# Side-chain swaps in a minibinder against protein yippee-like At4g27745

The target was protein yippee-like At4g27745 from *Andrographis paniculata*.

Target sequence: MDDMAEVSAALPKTRIYSCCNCKNLIAFHNQIIPGDFQGRHGSAFLFSHAMNIRLGRSRHRKLTTGEYILADIYCEDCNSLLGWKFLLAEDDSEKYKEGNFLLDTSKVAEVEDED

Starting binder sequence: SEEEELEELEALIEEAEEKAAKGLSKEQLEKHMKFLKRQREVLKKLRAELKEYKAMGKTEEAEEARRNLRAAMKVLKKILKELIKEIEKELEEQ

All structures and outcomes below were computed predictions, and none was measured in a laboratory.

## R to K at position 38 and N to I at position 68

In the binder's second helix, R38 formed salt bridges with target E76 and D77 and lay against N52. In its third helix, N68 rested on target F28 and hydrogen-bonded to N30. With both swapped, the predicted grip on the target loosened greatly.

The candidate could not be placed reliably on the target, so neither swap could be singled out. The starting sequence remained the working design.

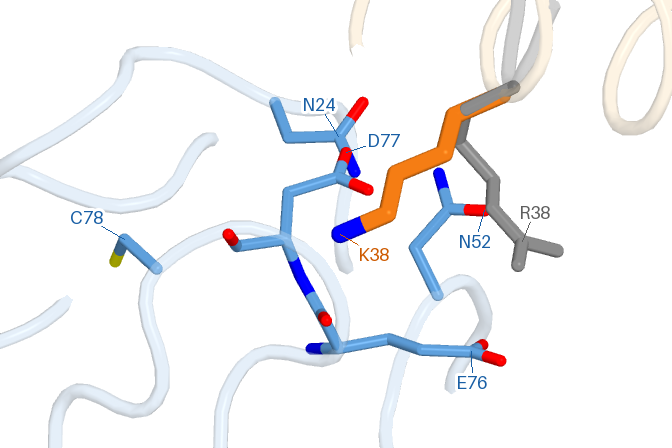
R to K at position 38, overlaid on the earlier pose, with the old side chain gray, the new one orange, and target N24, N52, E76 and D77 blue. Throughout, dashed lines are the polar contacts of just the one model drawn; the text counts only contacts that most of the models share.

## A to V at position 71

The binder's A71, in the third helix, touched I16 on a target strand. Here valine lowered predicted binding.

V71 met target T14 instead, while binder K74 gained contact with target D113. Valine branches close to the backbone and may have fitted less easily than alanine. The swap was dropped.

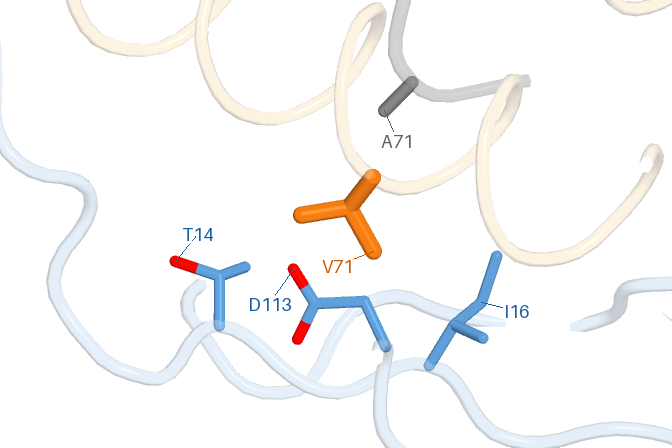
A to V at position 71, with target T14, I16 and D113.

## V to T at position 42

The binder's V42, in the second helix, only grazed target L25, M51 and N52. Threonine, when placed in the working design, seemed favorable to predicted binding.

T42 hydrogen-bonded to target N52, and binder K78 gained contact with target E114. Threonine is shaped like valine but carries a hydroxyl, which probably gave the N52 amide a partner without adding bulk. T42 was carried forward.

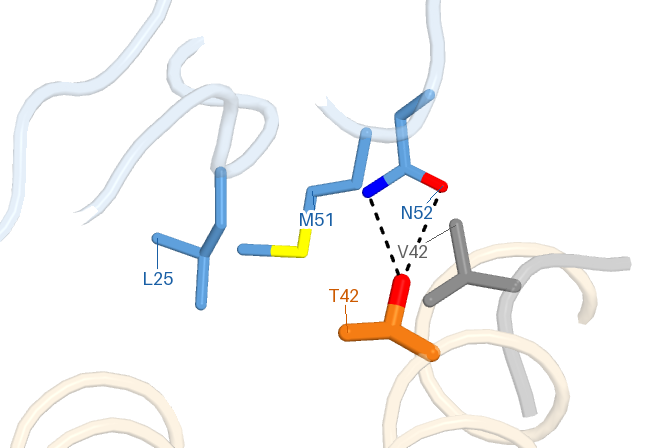
V to T at position 42, with target L25, M51 and N52.

## R to K at position 70 and A to V at position 71

Two third-helix swaps were examined together. Binder R70 had no lasting target contact, while A71 now touched target T14 and I16. Predicted binding was essentially unaffected.

K70 also stayed clear of the target, and V71 kept T14 but lost I16. The contacts did not explain why valine was tolerated this time. Neither swap was kept.

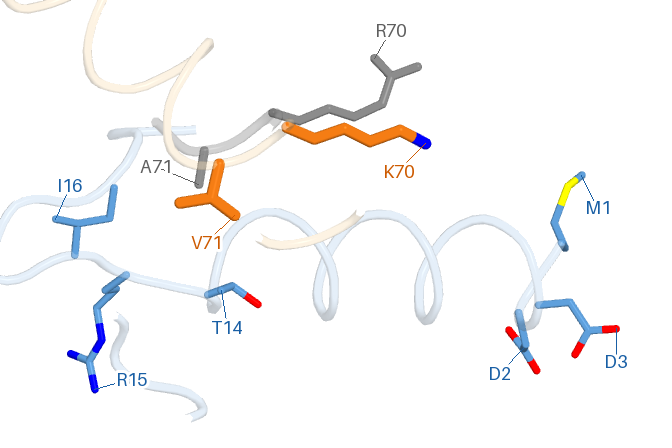
R to K at position 70 and A to V at position 71, with target T14, R15 and I16.

## N to Y at position 68

Binder N68 lay against target F28 and hydrogen-bonded to N30. In the tyrosine candidate, the binder's modelled hold on the target was weaker.

Y68 spread across target T14, F28, N30 and Q31, and binder T42 gained contact with target M51, but the hydrogen bond to N30 was gone. Broader contact apparently could not replace that polar pairing. N68 stayed.

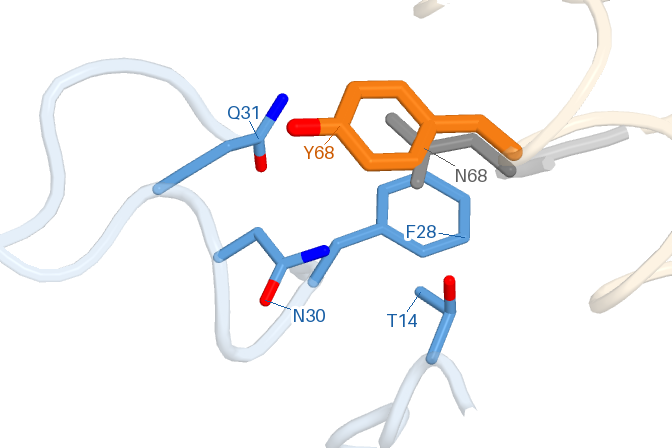
N to Y at position 68, with target T14, F28, N30 and Q31.

## K to R at position 45 and E to D at position 49

In the binder's second helix, K45 brushed target N52, and E49 made no persistent contact. The predicted grip of this candidate on the target tightened.

R45 hydrogen-bonded to target N52, D49 remained off the interface, and binder K78 lost contact with target E114. The new bond may have helped, but so might removing lysine or changing position 49. Both swaps entered the working design.

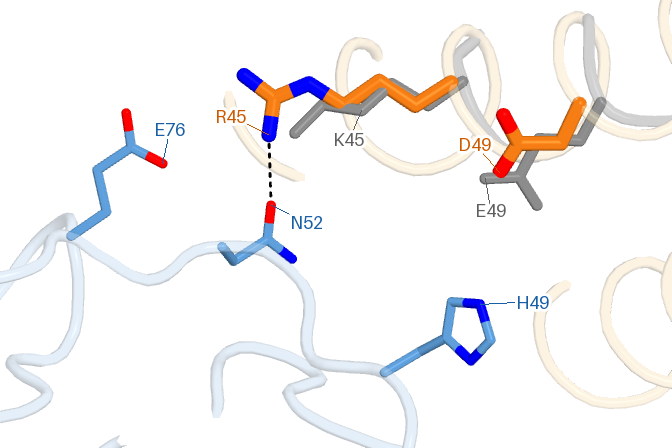
K to R at position 45 and E to D at position 49, with target H49, N52 and E76.

## R to Q at position 38

Binder R38 touched target N24 and N52 and formed salt bridges with E76 and D77. Here glutamine lowered predicted binding.

Q38 hydrogen-bonded to target N52 but no longer met the acidic pair. Shorter and uncharged, it probably lacked both the reach and the attraction that suited arginine to this loop. R38 was retained.

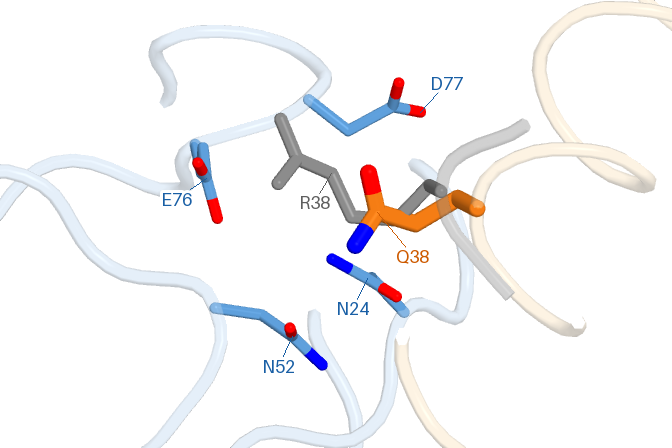
R to Q at position 38, with target N24, N52, E76 and D77.

## N to L at position 68

Binder N68 still paired with target N30 and rested on F28. Placed in the working design, leucine appeared unfavorable to computed binding.

L68 kept F28 but could not hydrogen-bond to N30. Binder E64 shifted its hydrogen bond from target Q31 to N30, and binder A71 lost target I16. Since leucine is close to asparagine in size, the missing amide was the likely cause, as with tyrosine. The swap was discarded.

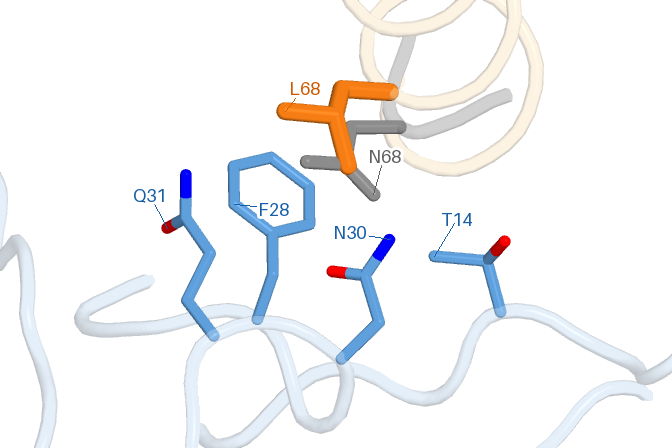
N to L at position 68, with target T14, F28, N30 and Q31.

## E to R at position 64

A charge reversal was examined at binder E64, a third-helix residue that touched target N30 and hydrogen-bonded to Q31. Modelled binding was largely unaffected by it.

R64 kept the N30 contact without the bond to Q31. Both partners are neutral amides, which may explain the tolerance of either charge. The working design kept E64.

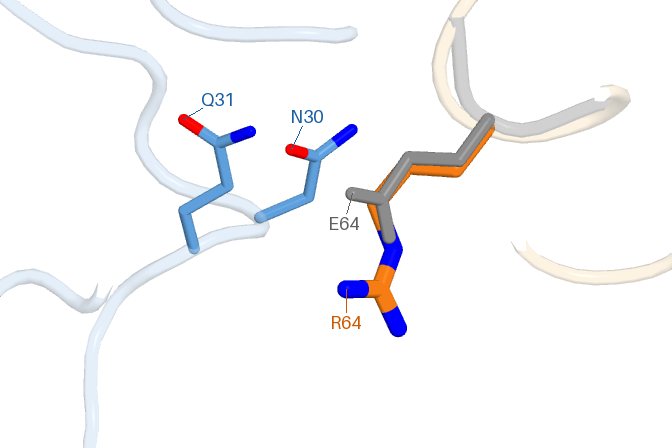
E to R at position 64, with target N30 and Q31.

## A to F at position 71

Binder A71 sat against target T14 and I16. In the phenylalanine candidate, the binder's predicted hold was weaker.

F71 touched target I16 and F28 but left T14. Although these hydrophobic partners suit an aromatic ring chemically, its bulk may have kept the helix from seating well. Alanine stayed.

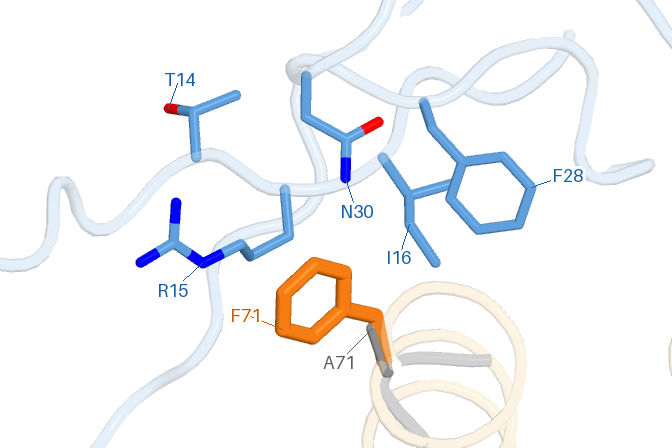
A to F at position 71, with target T14, I16 and F28.

## F to Q at position 35 and A to Y at position 71

Binder F35, in the second helix, skimmed target C22, K23 and N24, while binder A71 touched target T14 and I16. With both swaps, the computed grip on the target loosened.

Q35 made no lasting contact, and Y71 lay on target R15 and I16, away from T14. The result was consistent with a preference for a small residue at 71, though losing the ring at 35 could also have contributed. Neither swap was kept.

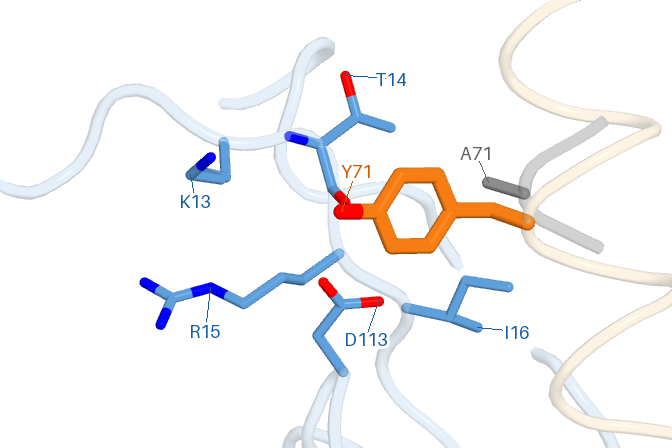
A to Y at position 71, with target T14, R15 and I16.

## R to K at position 38 and R to F at position 45

Binder R38 bridged target E76 and D77 and touched N24 and N52, while binder R45 hydrogen-bonded to target N52. Here the paired swaps lowered predicted binding sharply.

K38 retained target N24 and the salt bridge with E76 but lost D77 and N52. F45 lay against target M51. Lysine's single amine probably could not span the acidic pair as arginine's broad guanidinium did, although the effect of F45 was not isolated. Both swaps were dropped.

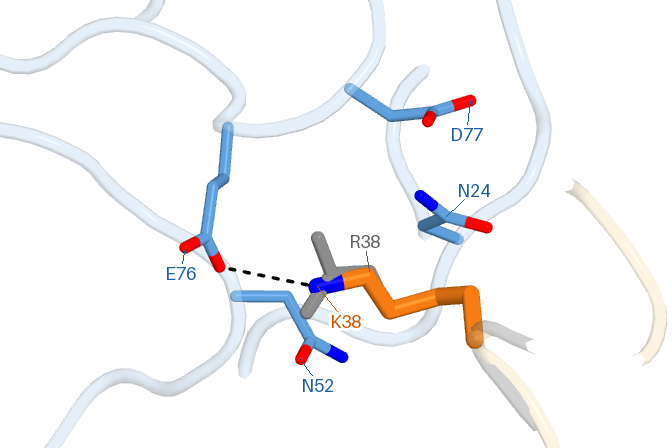
R to K at position 38, with target N24, N52, E76 and D77.

## T to V at position 42

Binder T42 hydrogen-bonded to target N52. Valine, when returned to the working design, seemed strongly unfavorable to predicted binding.

V42 scarcely reached target M51 and N52. Binder K34 also lost its contacts with target D77, and binder R38 no longer sat closely against that residue. This reversal supported the value of the hydroxyl, which may have helped position the whole helix. T42 stayed.

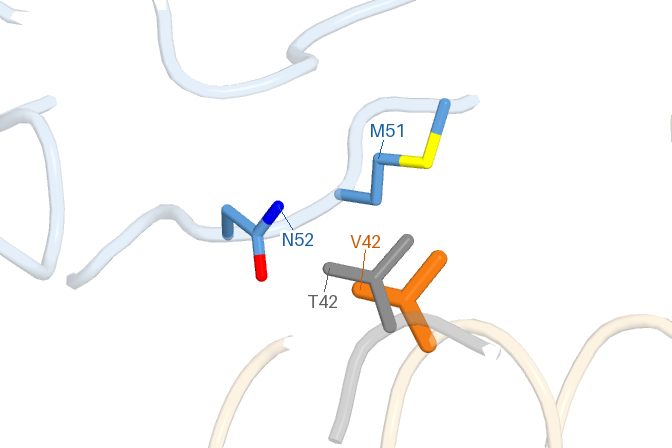
T to V at position 42, with target M51 and N52.

## R to L at position 45

Leucine was examined in place of binder R45, which hydrogen-bonded to target N52. Predicted binding was enhanced by it.

L45 gave up that bond and only brushed target M51, so the contacts did not explain the gain. Leucine favors helices and may have suited the spot beside a methionine better than a charged side chain did. The arginine's hydrogen bond was evidently dispensable, and L45 joined the working design.

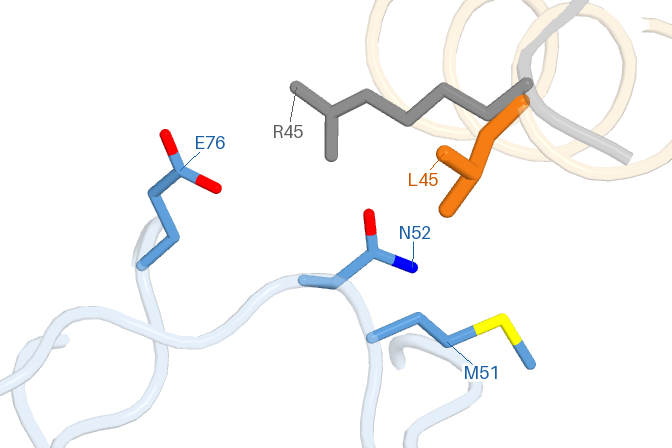
R to L at position 45, with target M51, N52 and E76.

## K to Y at position 34

Binder K34, in the second helix, lay against target D77 and hydrogen-bonded to its backbone. In the tyrosine candidate, the binder's modelled hold was much weaker.

Y34 still touched target D77 and hydrogen-bonded to E76. However, binder R38 lost its salt bridge with target E76 and its contacts with N24 and N52. The ring, one helical turn away, may have displaced the arginine. K34 was retained.

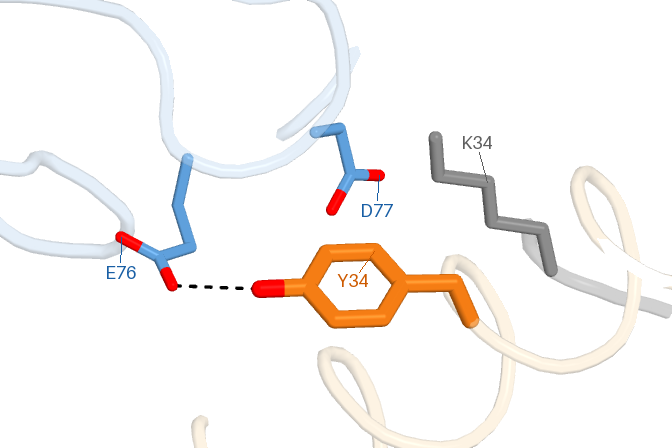
K to Y at position 34, with target E76 and D77.

## F to W at position 35

Binder F35 now rested on target K23. The predicted grip of the tryptophan candidate loosened.

W35 hydrogen-bonded to target N24 and the backbone of C22, while binder R38 lost contact with N24. The larger ring possibly crowded this loop, but the contacts gave no clear explanation. The swap was dropped.

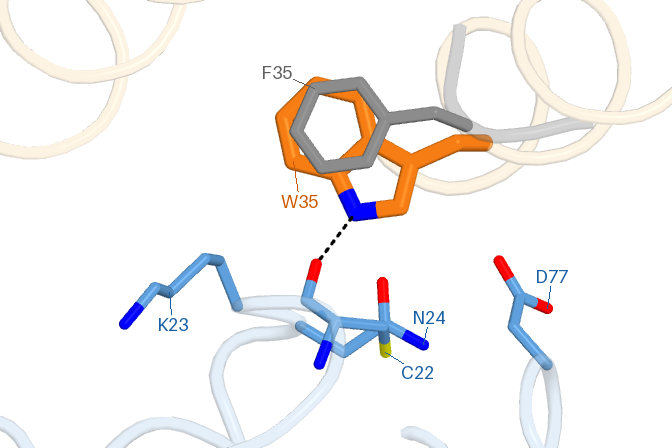
F to W at position 35, with target C22, K23 and N24.

## A to Y at position 72

Binder A72, in the third helix, made only glancing contact with target I16, L25 and F28. Here tyrosine kept predicted binding about steady.

Y72 lay against target L25, F28 and M51 and hydrogen-bonded to N52. Binder R38, L46 and V75 also gained interactions, but binder K34 lost target D77 and R38 lost target N24. The gains and losses may have cancelled, and the swap was not kept.

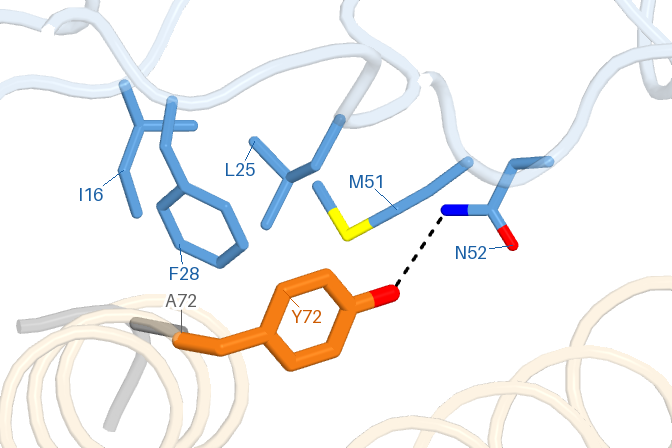
A to Y at position 72, with target I16, L25, F28, M51 and N52.

## The final design

The best design overall carried V to T at position 42, K to L at position 45 and E to D at position 49. Its predicted binding was far better than that of the starting binder, and its interface was modelled with confidence.

Final sequence: SEEEELEELEALIEEAEEKAAKGLSKEQLEKHMKFLKRQRETLKLLRADLKEYKAMGKTEEAEEARRNLRAAMKVLKKILKELIKEIEKELEEQ

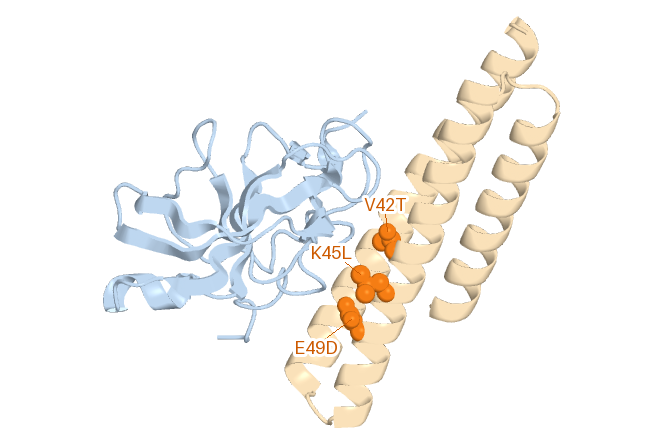
The final complex, with the target pale blue, the binder pale orange, and side chains that differ from the start as orange spheres.

## What the predictions favored against this target

On the binder's second helix, the predictions favored arginine at 38, spanning target E76 and D77, and threonine at 42, offering a hydroxyl to target N52. Lysine at 34 and phenylalanine at 35 met target D77 and K23, respectively. Leucine was preferred to arginine at 45 despite little contact, while D49 was never tested alone.

On the third helix, they favored asparagine at 68, pairing with target N30 beside F28, and a small alanine at 71 near target T14. Position 64 tolerated a charge reversal, and 72 tolerated tyrosine. Binder Q39 hydrogen-bonded to target N24, and binder L46, V75 and L76 covered the hydrophobic target residues F28, I16, V111 and L25, though these positions were never varied.

The predictions argued against losing the arginine at 38, the hydroxyl at 42 or the amide at 68, and against tyrosine at 34, tryptophan at 35 or added bulk at 71. Overall, they favored preserving well-placed polar pairings over adding contact with larger side chains.